The target is ketopantoate hydroxymethyltransferase from Paenibacillus, possibly a single domain of it: MISSILLQEMAQHVNRRIAKVVLNHSVEITDFQIKDVSEQEVLMEYIIPAGAAETVTLIELQDEAGTVLTSNPVFIPLTTDTLIKHSIAIKEVA

The starting binder is an antibody Fv: VH: QVQLVQSGAEVKKPGSSVKVSCKASGGTFSNDVISWVRQAPGQGLEWMGGIIPIFDAANYAQKFQGRVTITADESTSTAYMELSSLRSEDTAVYYCARADEGISYWYFDVWGQGTTVTVSS VL: QSVLTQPPSVSEAPRQRVTISCSGSSSNIGRMDVNWYQQLPGKAPKLLIYYNDQRPSGVSDRFSGSKSGTSASLAISGLQSEDEADYYCAAWDISSIAEVFGGGTQLTVL

This is the structural model for those sequences.
Amino acid sequence: MISSILLQEMAQHVNRRIAKVVLNHSVEITDFQIKDVSEQEVLMEYIIPAGAAETVTLIELQDEAGTVLTSNPVFIPLTTDTLIKHSIAIKEVA
Amino acid sequence: QVQLVQSGAEVKKPGSSVKVSCKASGGTFSNDVISWVRQAPGQGLEWMGGIIPIFDAANYAQKFQGRVTITADESTSTAYMELSSLRSEDTAVYYCARADEGISYWYFDVWGQGTTVTVSS
Amino acid sequence: QSVLTQPPSVSEAPRQRVTISCSGSSSNIGRMDVNWYQQLPGKAPKLLIYYNDQRPSGVSDRFSGSKSGTSASLAISGLQSEDEADYYCAAWDISSIAEVFGGGTQLTVL
């Protein structure tokens, strides 16, 4: 079994590599309200401002160079500022 | 464990409407995506749409736009799919399904048992 | 009229290996992960493969998935009679903002 220490270190590496949120391939968010590692998870919270788009249909996490690290298909109409709680768990696959 | 339990079989006349329920247990209903997928007899799977209950945000496949309404009641952890102006080709098994990982349209790891809707005169 | 293209049927002898292809486009398989579902006769579909090549708990390692470009493949090794089912590929399509399925492949174990 992979140790919890190593899984936590992997989560810390993922957290360091994530630099920004990109919505619908165009709108960038770089200001995270929360961006931390807890145990074996990367925990993020960020606000999508009302008016950034009519509807968010894709959320990407990217590194500083613009490499897509994750892609999340969604359907979120932006009638108000919207808080997104986003986590990535690092798990051993049996 | 997450379970999805659907309402019972329905027999409907052409031109009427049907509303199928999907009650979730053992999960975080409000932050899930609940999708509806149908299967006509001898045919493949067809995605109809889905909803993210916490945002009250329904998304419909183009083919069903204007005839389907998907809703959710967070207080009862129940999603609903209503299909109007029924035709004989709407005879199918209707499934609800969800992914376990938040508000994203991922994959469907939990499926309801299916609801048979028969449209005949 | 399915967005993803699968062969309508495949067959192979017991204990052999079969592959099921799934062909899509740059707006779905080219950009999004592929999932596979098994549907036994008279049953609801069951998740078989997600994120291109991941198996849920309880799915045999005889099932494997892969993706290349705009195409995906499901492989089933050591075929058994209980593998007789319909198999569907699926992916999110970013252009239509919808989940799309293949037409399904009926597997027969001869």

HC and LC mark the antibody's heavy and light chains, each numbered sequentially; unmarked residues are the target's. The site centers on Ser71 to Pro77, where a strand runs into a loop. HC CDR-H3 lies along Ser71 to Val74, CDR-H2 meets Phe75, Ile76 and Thr82, and the LC reaches His25, Thr57, Pro73 and Phe75. All structures and binding effects here are computed, and none is measured. Each variant is compared with the parent, the best design so far.

Problem: Classify the predicted effect of HC I103L on binding as increased, decreased or unchanged.

Solution: Decreased, sharply. HC Ile103 in CDR-H3 rests against Val74, and leucine leaves no reliable modelled complex. The two are equally large and hydrophobic, so where the side chain branches probably matters. The parent stays.

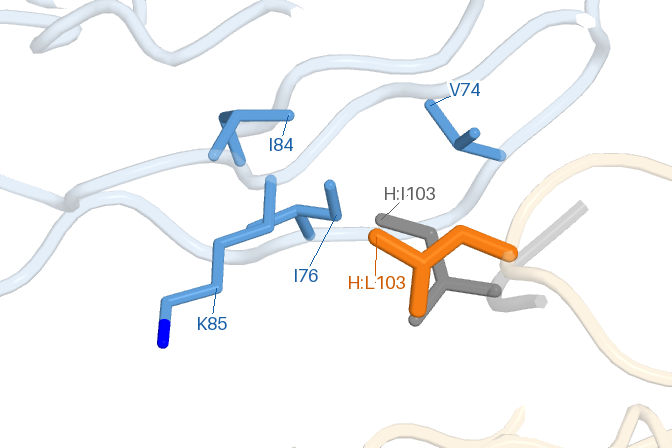
HC I103L near Val74 and Ile84, with the old side chain gray, the new one orange and target residues blue. These views use one predicted model apiece and draw its polar contacts as dashes; the text follows the consensus of the predictions, so the two can differ.

Problem: Should I expect HC F55L with HC A57I to boost binding?

Solution: No, expect a steep decline. In CDR-H2, HC Phe55 covers Ile76 and Thr82, while HC Ala57 grazes Phe75 and Pro77. The variant cannot be placed confidently and is dropped. Losing the ring or crowding the alanine's position could be responsible.

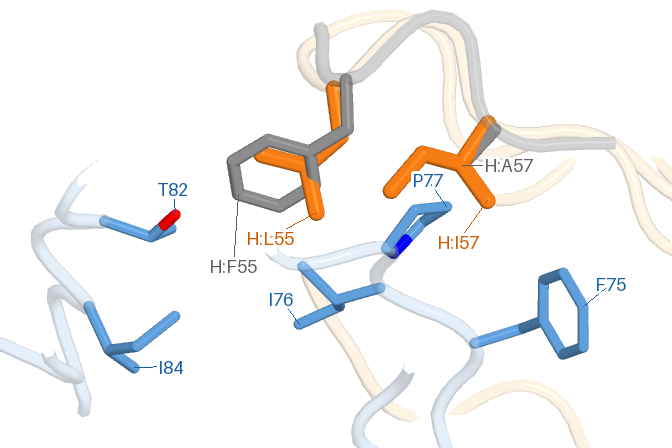
HC F55L and A57I, overlaid on the parent's pose, near Phe75, Ile76, Pro77 and Thr82.

Problem: Can I order HC F55W with HC A58V without worrying about losing binding?

Solution: No, binding likely drops a long way, so the parent stays. Tryptophan enlarges the ring at Ile76 and Thr82, and valine enlarges HC Ala58, which only brushes Phe75. No dependable pose remains, perhaps because one or both are too bulky.

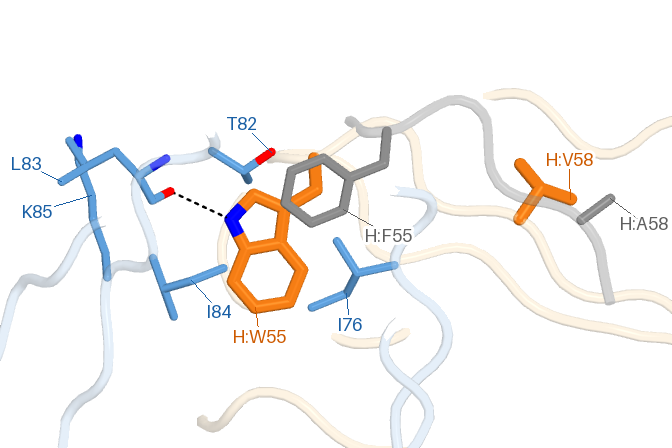
HC F55W and A58V near Ile76, Thr82 and Ile84.

Problem: What's the likely effect of HC I103N with LC W92F?

Solution: Likely a large loss in binding, with no credible pose. Asparagine is a polar replacement for the hydrophobic partner of Val74, and phenylalanine shrinks the CDR-L3 ring lying against Pro73. Either could weaken the fit, and neither is kept.

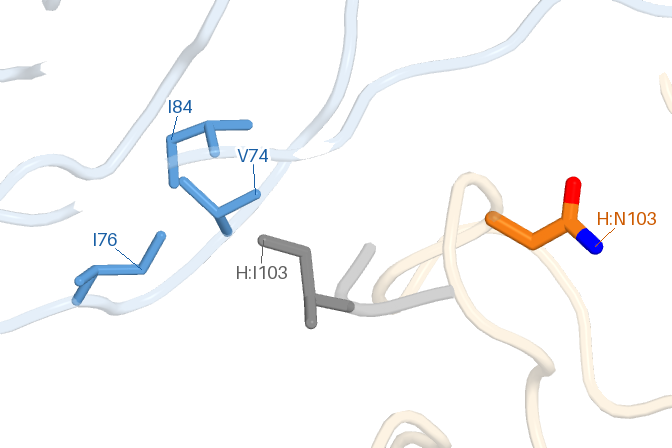
HC I103N, overlaid on the parent's pose, near Val74, Ile76 and Ile84.

Problem: Is binding predicted to increase, decrease or stay unchanged with HC F55L and HC Y105M?

Solution: To decrease greatly. HC Tyr105 lies against Pro73 and Val74 and forms a backbone-to-backbone hydrogen bond with Pro73. Methionine could in principle keep that bond, yet the placement becomes uncertain. The loss of either aromatic ring may explain it. The parent stays.

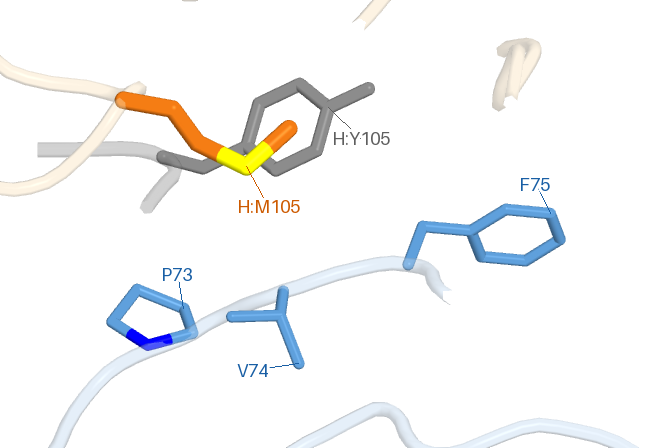
HC Y105M, overlaid on the parent's pose, beside Pro73, Val74 and Phe75.

Problem: Should I expect a boost from LC I97V?

Solution: No, expect essentially no change. LC Ile97 in CDR-L3 touches Thr57 and Phe75; the shorter valine keeps only Thr57 in this model. The missing methyl group seems to matter little, and the parent stays.

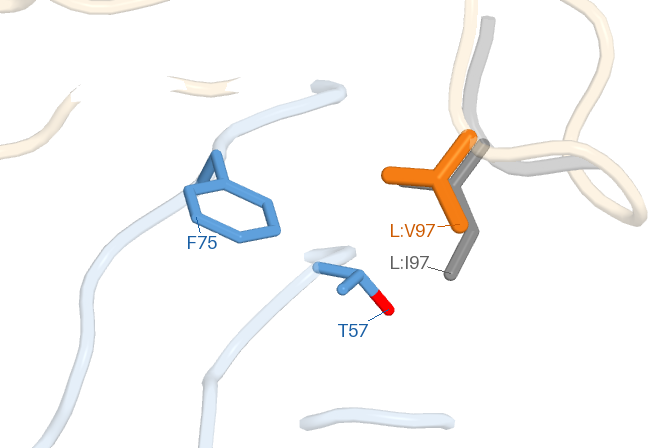
LC I97V beside Thr57 and Phe75.

Problem: Can I order HC S104R without risking binding?

Solution: No, binding likely falls steeply. HC Ser104 hydrogen-bonds to Asn72, whereas the arginine variant finds no convincing pose and is discarded. A long, charged side chain probably cannot fit where the small hydroxyl does.

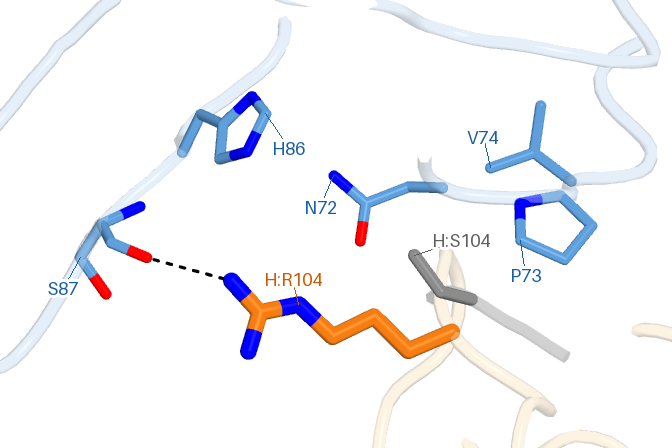
HC S104R near Asn72, Pro73 and Val74.

Problem: What's the likely effect of LC M32L with LC I94L?

Solution: Likely a gain in binding, and this variant becomes the parent. LC Leu32 in CDR-L1 keeps methionine's contact with Pro73. In CDR-L3, LC Ile94 only skims His25, but LC Leu94 settles against Leu58. That hydrophobic pairing may help, though the mutations' shares cannot be separated.

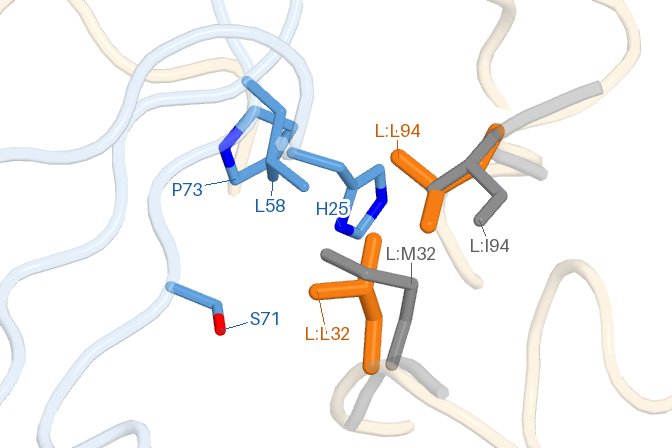
LC M32L and I94L near His25, Leu58 and Pro73.

Problem: Classify the predicted effect on binding of HC A58F with HC Y105L.

Solution: Decreased, by a wide margin, so the parent stays. A large ring replaces the alanine near Phe75, and leucine replaces the tyrosine against Val74. The complex is no longer reliably modelled, which could reflect crowding in CDR-H2, poorer packing in CDR-H3, or both.

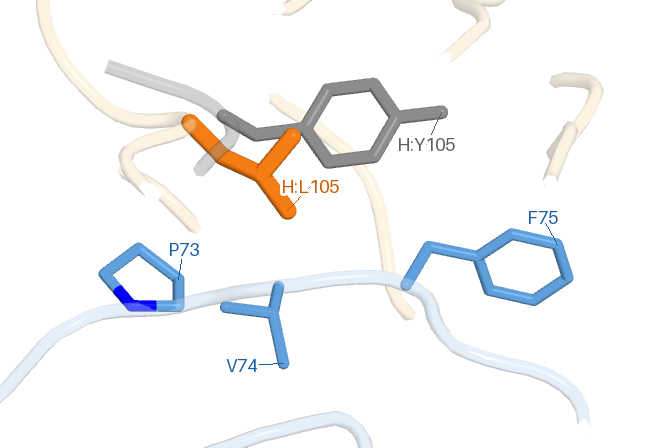
HC Y105L beside Pro73, Val74 and Phe75.

Problem: Should I expect HC W106P with LC Q54E to boost binding?

Solution: No, expect a severe decline, without a trustworthy pose. HC Trp106 leans on Asn72 and Pro73, while LC Gln54 in CDR-L2 hardly reaches Val93. Proline's restricted backbone may distort CDR-H3, although the added negative charge cannot be ruled out. Neither mutation is kept.

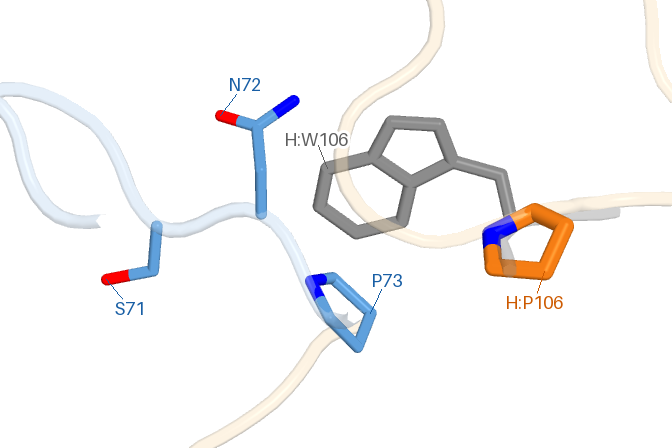
HC W106P, overlaid on the parent's pose, near Ser71, Asn72 and Pro73.

Problem: Can I order HC A57Y with LC W92Y and count on keeping binding?

Solution: No, binding likely drops heavily, and the parent stays. In the parent, HC Ala57 sits against Pro77 and LC Trp92 against Pro73. With tyrosines the pose is unresolved; one may be too large and the other may cover its proline less well.

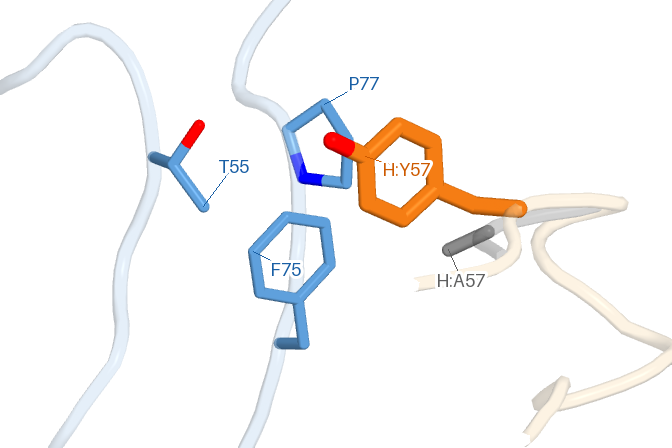
HC A57Y, overlaid on the parent's pose, near Thr55, Phe75 and Pro77.

Problem: What's the likely effect of LC R31Y?

Solution: Likely a gain in binding, giving a new parent. LC Arg31 in CDR-L1, hydrogen-bonded to His25 at the start, only grazes it in the parent. Tyrosine hydrogen-bonds to both His25 and Glu60, plausibly because its rigid ring positions a hydroxyl that can donate and accept. The predicted gain comes despite HC Phe55 losing a contact with Ile84.

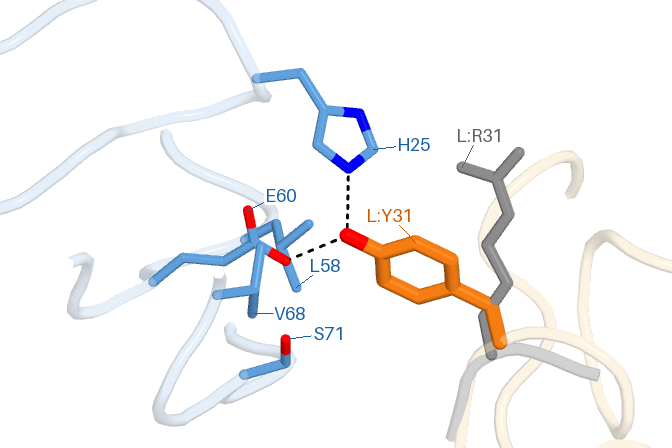
LC R31Y near His25, Leu58 and Glu60.

Problem: Classify predicted binding with HC I103L and LC I97V as increased, decreased or unchanged.

Solution: Decreased, so the parent stays. HC Leu103 only brushes Pro73 and Val74, losing isoleucine's close fit to Val74. LC Val97 retains Thr57 and Phe75, and HC Tyr105 picks up Phe75. The earlier single mutations point to the leucine as the cause.

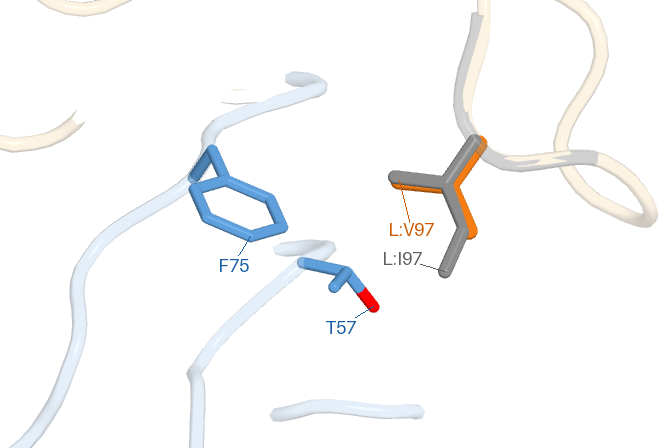
LC I97V next to Thr57 and Phe75.

Problem: Should I expect HC I52N with LC I97V to improve binding?

Solution: No, expect about the same. HC Ile52 in CDR-H2 lightly touches Phe75 and Ile76, and asparagine makes no lasting target contact. LC Val97 holds Thr57 and Phe75, while HC Phe55 gains Ile84 and HC Tyr105 gains Phe75. HC position 52 appears peripheral, and the parent stays.

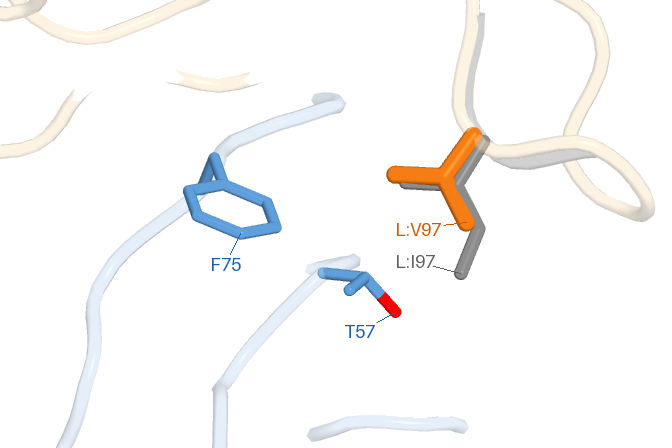
LC I97V with Thr57 and Phe75.

Problem: Can I order LC L32M with LC L94M without worrying about binding?

Solution: No, binding likely drops, so both leucines stay. The methionines still meet Pro73 and Leu58, respectively; HC Phe55 even gains Ile84, and LC Tyr31 gains Leu58. The contacts do not explain the decline, though methionine's greater flexibility may cost more to immobilize.

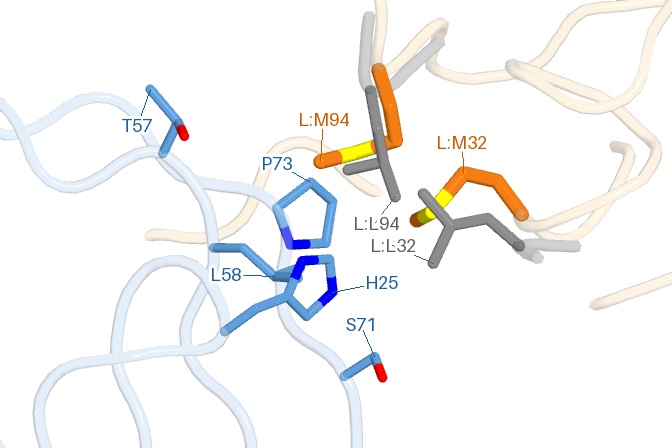
LC L32M and L94M near Leu58 and Pro73.

Problem: What's the likely effect of HC W106G with LC I97V?

Solution: Likely a gain in binding, and both mutations are kept. Glycine gives up tryptophan's contacts with Ser71, Asn72 and Pro73, while LC Val97 preserves Thr57 and Phe75. HC Ala57 loses Pro77, and LC Leu32 loses Pro73. However, HC Ile103 reaches Ile84, and HC Ser104 nestles against Asn72 and hydrogen-bonds to the Pro73 backbone. Glycine may let CDR-H3 seat better. Valine alone made little difference earlier, but glycine is never tried alone.

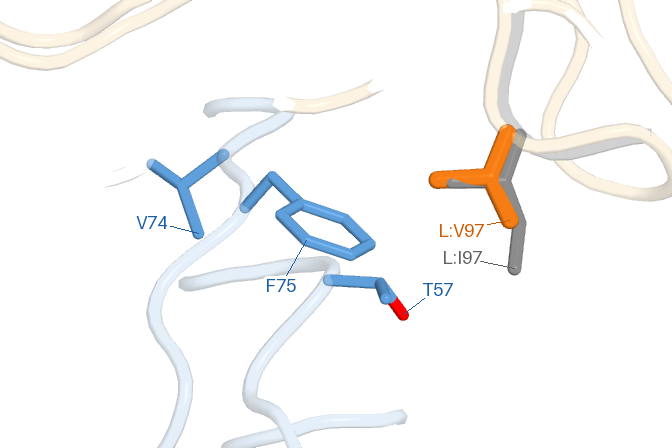
LC I97V near Thr57, Val74 and Phe75.

Problem: Classify the predicted effect on binding of HC N59Y with HC Y105R.

Solution: Decreased, greatly, and the parent stays. HC Asn59 in CDR-H2 abuts Phe75, and HC Tyr105 lies along Pro73 and Val74. The variant has no well-defined pose. Extra bulk at Phe75 or a charge against the nonpolar Pro73 and Val74 could be the reason.

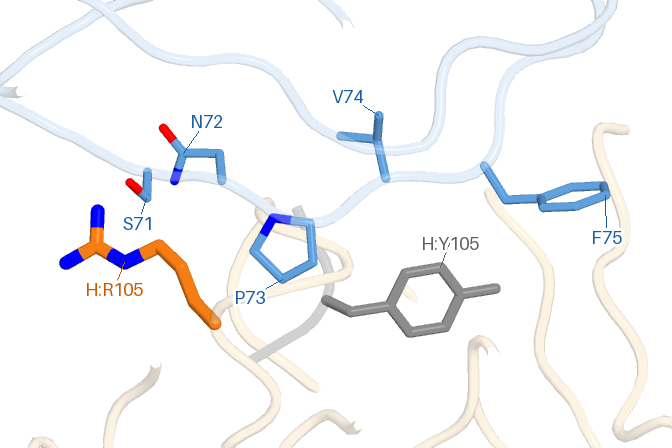
HC Y105R, overlaid on the parent's pose, near Pro73, Val74 and Phe75.

The best design carries HC W106G and LC R31Y, M32L, I94L and I97V. It has a confidently modelled interface and is predicted to bind far better than the start: VH: QVQLVQSGAEVKKPGSSVKVSCKASGGTFSNDVISWVRQAPGQGLEWMGGIIPIFDAANYAQKFQGRVTITADESTSTAYMELSSLRSEDTAVYYCARADEGISYGYFDVWGQGTTVTVSS VL: QSVLTQPPSVSEAPRQRVTISCSGSSSNIGYLDVNWYQQLPGKAPKLLIYYNDQRPSGVSDRFSGSKSGTSASLAISGLQSEDEADYYCAAWDLSSVAEVFGGGTQLTVL

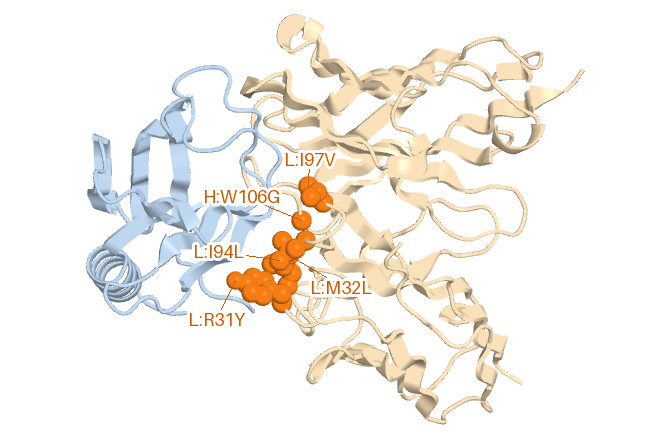
The final complex, with the target pale blue, the binder pale orange and side chains that differ from the start as orange spheres.

The predictions favor a binder that follows Asn72 to Ile76 closely. In CDR-H3, that means branched HC Ile103 against Val74 and Ile84, small polar HC Ser104 bonding to Asn72 and the Pro73 backbone, and aromatic HC Tyr105 along Pro73 and Val74 with its backbone hydrogen bond. Glycine suits HC 106, at least alongside LC Val97. HC Phe55 covers Ile76, Thr82 and Ile84, HC Asn59 meets Phe75, and LC Trp92 meets Pro73. At the edges, the models prefer LC Tyr31 bonding to His25 and Glu60, leucines at LC 32 and 94, the latter against Leu58, and valine or isoleucine at LC 97.

They argue against leucine at HC 103 and arginine at HC 104. On weaker evidence from paired mutations, they also disfavor replacing HC Phe55, HC Tyr105 or LC Trp92, enlarging HC 57 to 59, putting proline at HC 106, and using methionine at both LC 32 and 94.